Side-chain chemistry of a minibinder against a bacterial UBP-type domain

The site on this bacterial UBP-type domain-containing protein posed a mixed chemical problem. Its strands presented tryptophan and methionine side chains alongside an arginine, while the surrounding loops mingled acids, bases, hydrogen-bonding groups and nonpolar patches. A binder had to cover greasy surface while accommodating the charges next to it.

The target sequence was: METSGCTHLDTLRDVRPSTTAGCEDCLRIGGRWVHLRLCLECGHVGCCDSSPNRHATRHFHATQHPVIRSFEPGEDWGWCYVDEVMIEGEELRPLKPSPAPAGQPPPA

The starting design, an 84-residue minibinder, was: SMYEEFAFEQSRLIYEVMNRIIARTKSARKRRRLRRLWAHLQMSLDKYHDRIADRLRPSDEEAAMRTMRRMIRAFMRRVRRVLQ

All structures and binding effects described here came from computation, and none was measured.

The binder's first helix lay against target loop residues R32, V34, H35 and P52. Its second helix crossed the target's W77, W79 and M86 and continued toward R37, D49, S50 and R54. Each mutant was made from, and compared with, the working design, meaning the best sequence up to that point.

1. R35K shortened a basic residue on the second helix, where the arginine only grazed target G74. The edit was predicted to be advantageous, and the mutant became the working design. The lysine donated a hydrogen bond to the G74 backbone. With the charge unchanged, the gain probably came from a length and geometry better suited to that loop.

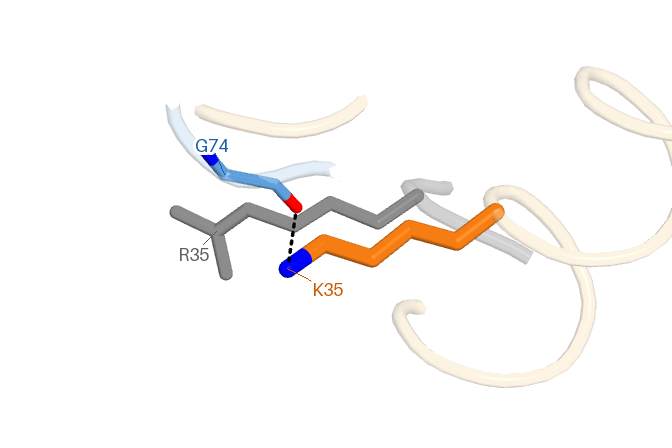
R35K is shown beside target G74, with the old side chain in gray, the new one in orange and the target residue in blue. These views use one predicted model apiece and draw its polar contacts as dashes; some don't hold up in repeat predictions, and the text doesn't count them.

2. D50M replaced a second-helix aspartate that formed a salt bridge with target R54 but also sat close to the like-charged target D49. The prediction was advantageous, and the edit was carried forward. Methionine rested against the target's D49, T57 and Y81, while binder Q42 lost a hydrogen bond to target R37. Relief of the repulsion between acids, perhaps helped by the new packing, apparently outweighed the lost salt bridge.

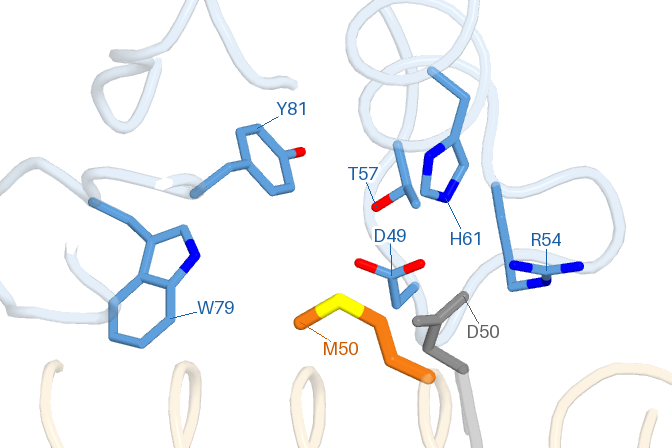
D50M is shown among target D49, R54, T57, H61, W79 and Y81.

3. R12H altered a first-helix arginine that made only glancing contact with target V34. It was predicted to be tolerated, with no real change, and the working design stayed as it was. Histidine packed against V34, and there were shifts elsewhere, including new hydrogen bonds from binder D46 to target S50. Closer contact at position 12 seemed to be worth little.

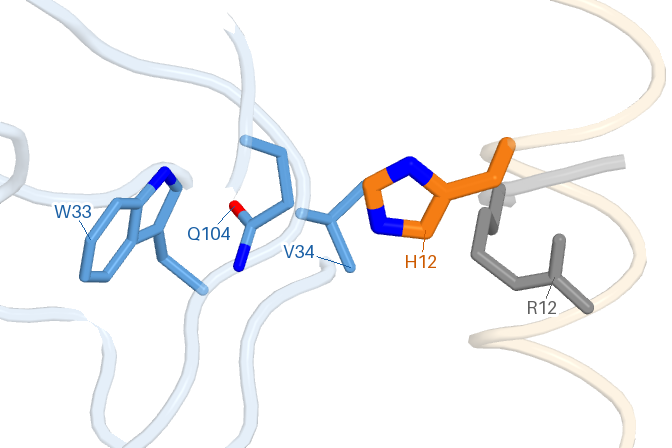
R12H appears with target W33, V34 and Q104.

4. A39I enlarged a second-helix alanine that lay against target W77. This was predicted to be severely damaging and was dropped. Isoleucine still touched W77, but binder Q42 came away from that ring and binder H40 from target M86. The branched side chain probably acted as a wedge, holding its neighbours off a surface that alanine had let them reach.

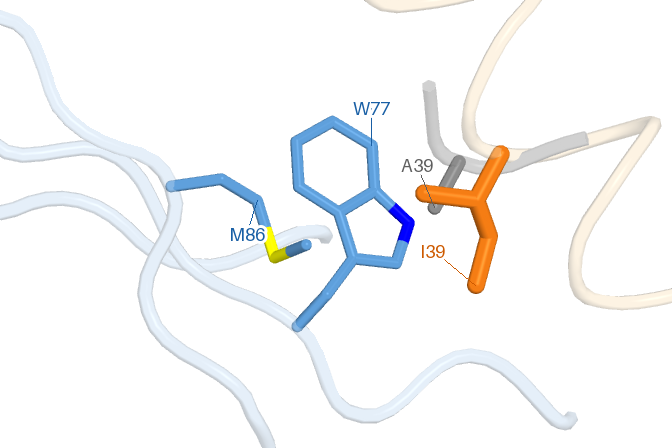
A39I is drawn with target W77 and M86.

5. H40E put an acid at the next position, where histidine had packed against target M86. The mutant was set aside after a strongly damaging prediction. Glutamate scarcely reached M86, and farther along the helix binder H49 lost its contacts with target D49. The likeliest cause was the added negative charge, which may have been unwelcome beside a nonpolar methionine and near target E88.

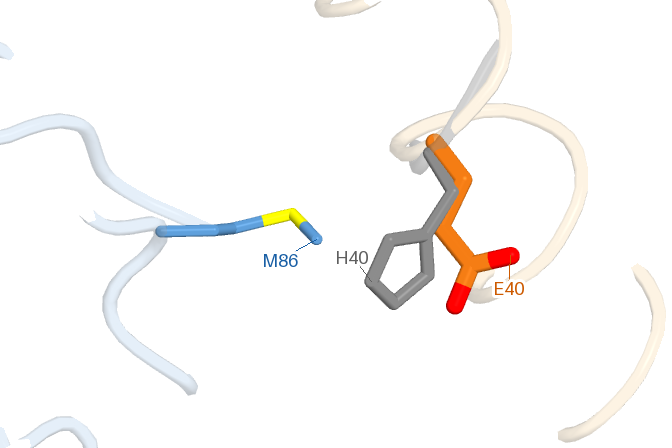
H40E is shown next to target M86.

6. A39W exchanged the binder's alanine facing target W77 for a tryptophan. The edit was predicted to be highly damaging and was not kept. No reliable bound arrangement emerged, so there were no new contacts to interpret. Taken with the isoleucine result, this suggested that the space over W77 had room for little more than a methyl group.

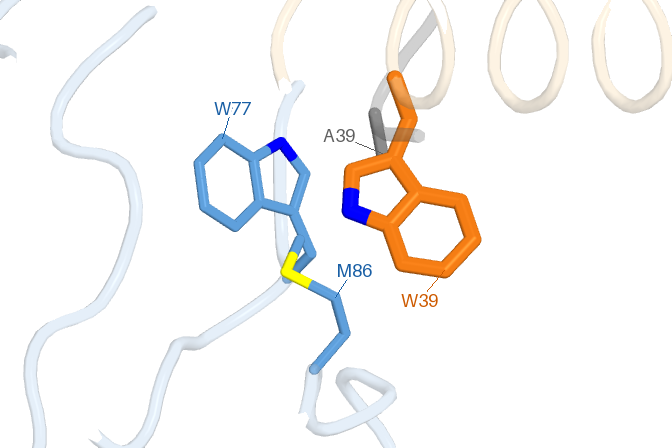
A39W appears with target W77 and M86.

7. F8M changed the first-helix phenylalanine that nestled among the target's R32, W33, V34 and P52. It was predicted to be damaging, though less so than the edits at positions 39 and 40, and phenylalanine stayed. Methionine kept R32, V34 and P52 but no longer reached W33. A broad, rigid ring presumably filled this patch better than a narrow, flexible chain.

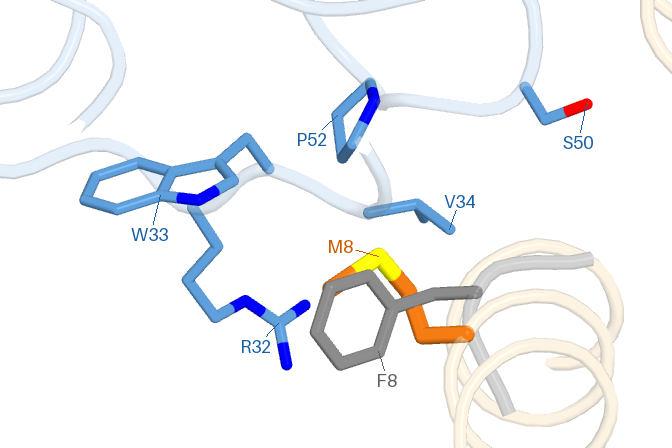
F8M is shown among target R32, W33, V34, S50 and P52.

8. Q42M removed a second-helix amide that hydrogen-bonded to target H35 and E75 while lying against H35 and W77. The predicted effect was very damaging, so glutamine was retained. Methionine preserved the packing on both rings but could not reproduce the hydrogen bonds. Because the side chains were similar in size, the loss pointed to the amide itself, which probably satisfied polar target groups as the helix covered them.

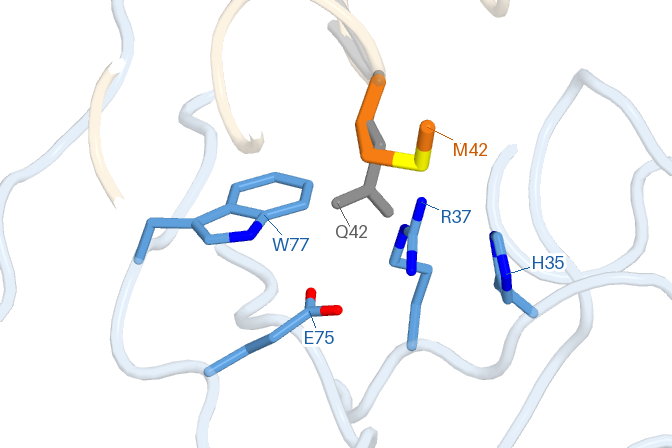
Q42M is drawn with target H35, R37, E75 and W77.

9. D46K reversed a charge on the second helix. The aspartate had formed a salt bridge with target R37 and had touched target D49, hydrogen-bonding to its backbone despite their like charges. The reversal was predicted to be severely damaging and was discarded. The mutant could not be placed on the target with confidence. Lysine would have broken the salt bridge and brought a positive charge toward R37, which plausibly outweighed any attraction to D49.

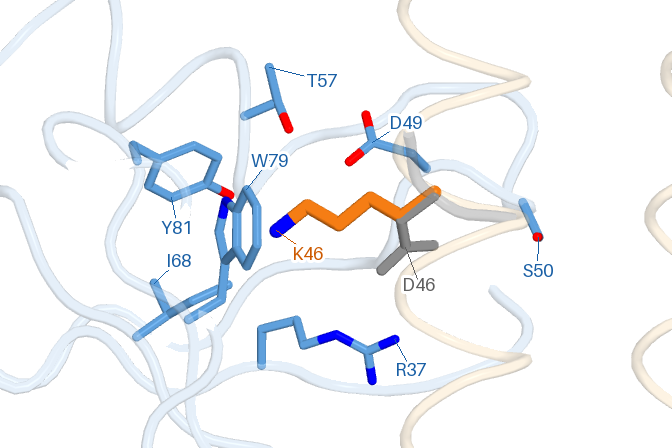
D46K, laid onto the earlier design's pose, is shown with target residues including R37, D49 and S50.

10. K47H swapped the second-helix lysine lying along target W79 for a histidine. The prediction was essentially unchanged, so the edit counted as tolerated but was not adopted. Histidine also leaned on W79, while hydrogen bonds rearranged around binder Q42, D46 and H49. Either an aliphatic stem or a small ring seemed able to cover the tryptophan, with little need for a full positive charge.

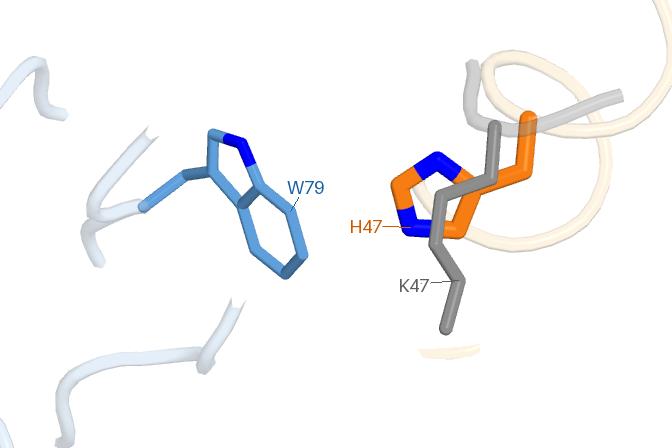
K47H appears beside target W79.

11. S11H put a ring in place of a small first-helix serine that contacted target V34. Predicted to be advantageous, it joined the working design. Histidine touched the same valine, and the visible differences lay elsewhere. Binder D46 gained hydrogen bonds to the side chain and backbone of target S50 and eased away from the charge of target D49. Binder M50 met target R54, and binder H49 let go of target D49. The binder may have seated better, but similar shifts had accompanied neutral edits, so the contacts did not fully explain the gain.

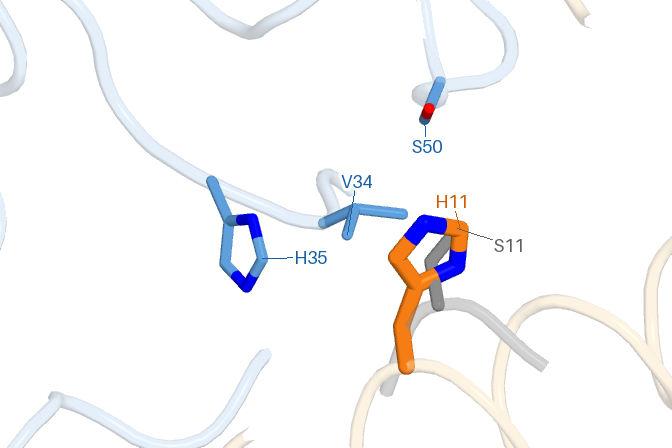
S11H is shown with target V34, H35 and S50.

12. Y15D/W38Y changed an aromatic residue on each helix. Binder Y15 had packed against target H35 and E72 and hydrogen-bonded to E72, while binder W38 had rested on H35 and hydrogen-bonded to target E75. Together the edits were predicted to be advantageous, and both were kept. The aspartate touched H35 and formed a hydrogen bond with it, whereas the new tyrosine only brushed H35 and E75. A polar partner may have suited H35 better than bulky aromatic cover, although neither edit could be credited alone.

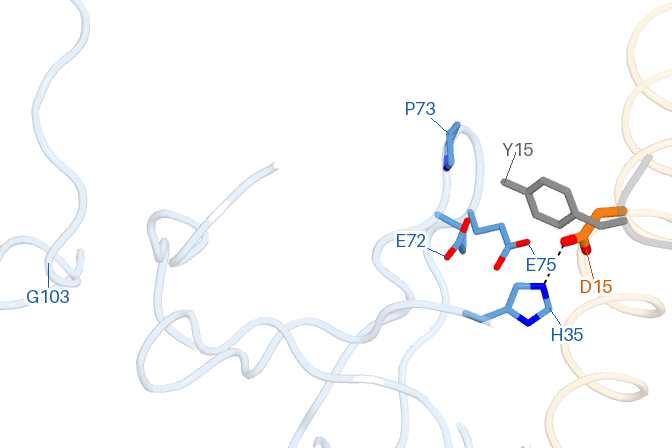
Y15D is drawn with target H35, E72, P73, E75 and G103.

13. Y38F/M50G removed the hydroxyl from the binder tyrosine that skimmed target H35 and E75, along with the methionine side chain lying against target D49 and R54. The pair was predicted to be tolerated, without net benefit, and was not carried forward. Phenylalanine made only faint contact with E75, as did glycine with D49. Unless the edits offset each other, this implied that D50M had helped more by removing an acid than by adding packing.

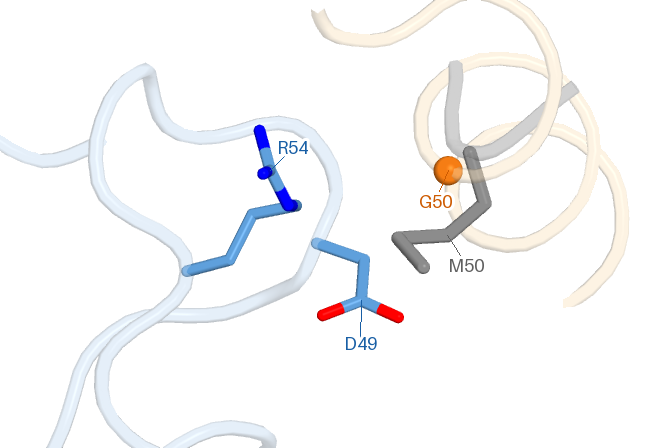
M50G appears with target D49 and R54.

14. H40V placed a small branched residue where the binder's histidine met target M86. This edit was tolerated in the prediction, leaving the working design unchanged. Valine hardly touched M86, just as glutamate had hardly touched it, yet it carried no comparable penalty. That contrast argued that H40E had suffered from its charge more than from the lost contact.

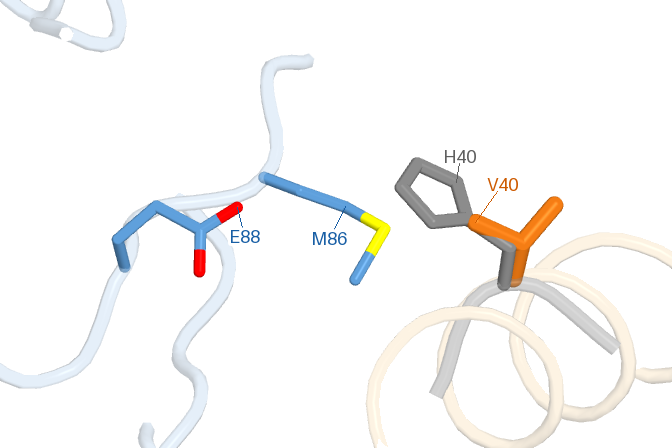
H40V is shown beside target M86 and E88.

15. D46Y substituted an aromatic ring for the binder aspartate, which by then paired with target R37, touched D49 and hydrogen-bonded to S50. A heavily damaging effect was predicted, and aspartate remained. As with lysine, no trustworthy model of the complex resulted. Tyrosine lacked the charge to pair with R37 and was probably too large for this polar niche, so both replacements pointed to a need for a compact acid.

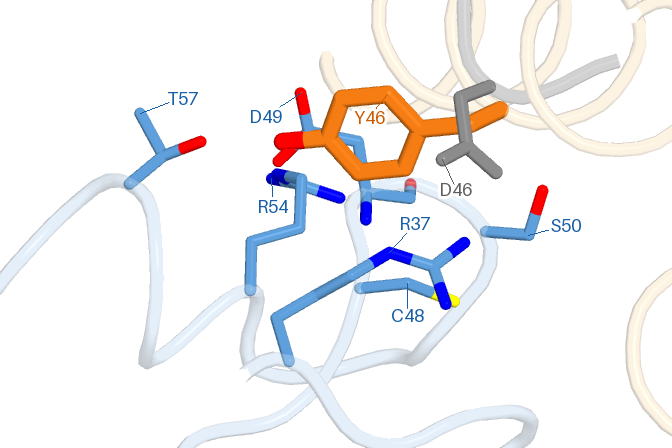
D46Y, laid onto the earlier design's pose, is shown with target R37, C48, D49, S50, R54 and T57.

16. H40A trimmed the binder histidine on target M86 down to a methyl group. The mutant came out about level with the working design, so the edit was predicted to be tolerated and was not taken up. Alanine kept only marginal contact with M86, and the backbone of binder D46 gained a hydrogen bond to target S50. In agreement with valine, the result suggested that the histidine's packing was dispensable.

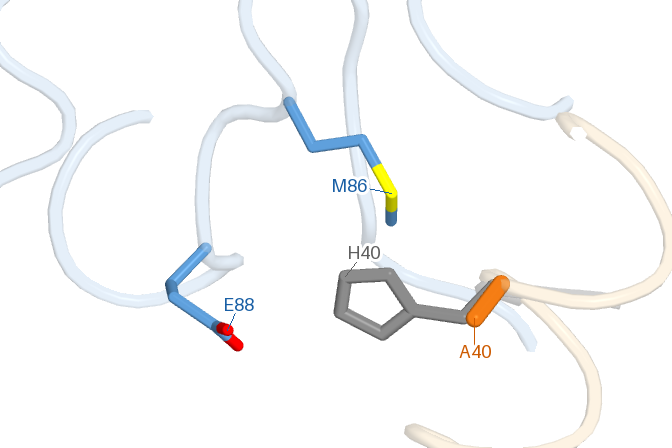
H40A is drawn with target M86 and E88.

17. Q42Y/H49T altered two polar residues on the second helix. The glutamine had hydrogen-bonded to target H35 and E75 and packed against H35 and W77, and the histidine had touched and hydrogen-bonded to target S50. The combination was predicted to be strongly damaging and was rejected. Tyrosine retained only packing with H35, and threonine only packing with S50. Binder D15 also lost its packing against H35, and binder K35 its bond to target G74. Given Q42M, losing the amide was a likely cause, but the share due to H49T could not be separated.

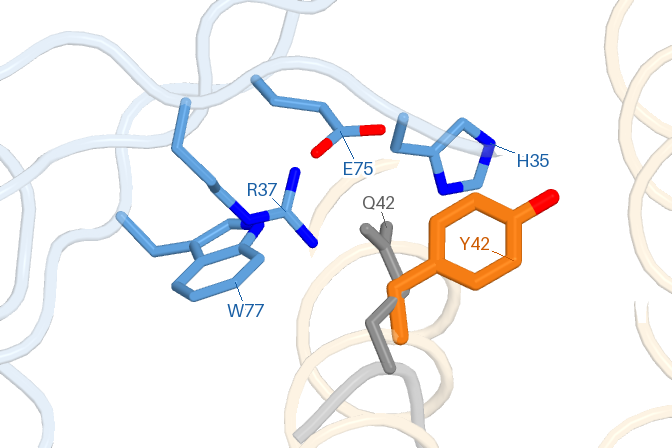
Q42Y appears with target H35, R37, E75 and W77.

The best design overall was mutant 12, which carried S11H/Y15D/R35K/W38Y/D50M. It was predicted to be far better than the starting design, and its interface was modelled with confidence.

Its sequence was: SMYEEFAFEQHRLIDEVMNRIIARTKSARKRRRLKRLYAHLQMSLDKYHMRIADRLRPSDEEAAMRTMRRMIRAFMRRVRRVLQ

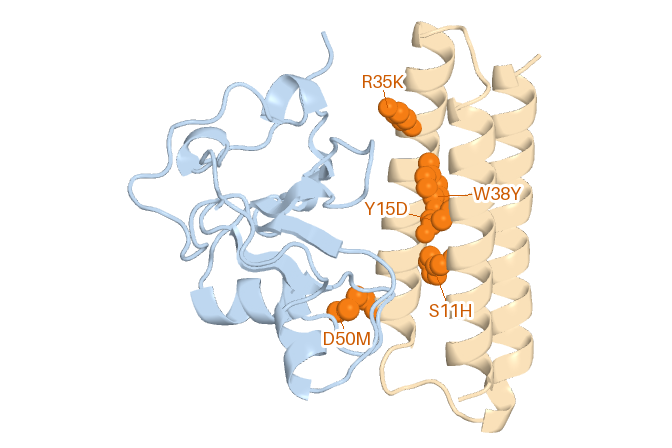
The whole final complex is shown with the target in pale blue, the binder in pale orange and the side chains that differ from the start as orange spheres.

The predictions favored a binder built around three positions on the second helix. Position 39 called for a very small side chain against target W77, position 42 for an amide bonding to target H35 and E75, and position 46 for a short acid engaging target R37 and S50. On the first helix, an aromatic ring at position 8 was preferred over methionine for the target's R32, W33, V34 and P52. Binder M43 covered target W77, W79 and M86, binder E4 and E5 paired with target R32, and binder R36 paired with target E88, but these positions were never varied.

Around that core, the predictions favored lysine at binder position 35 for the backbone of target G74, histidine at 11 against target V34, an uncharged residue at 50 beside target D49, and aspartate at 15 together with tyrosine at 38 near target H35. Binder positions 12 and 47 accepted histidine, and position 40 accepted small neutral residues. The changes to avoid were added bulk at 39, an acid at 40 or 50, loss of the ring at 8, and any replacement that gave up the hydrogen bonds at 42 or the salt bridge at 46.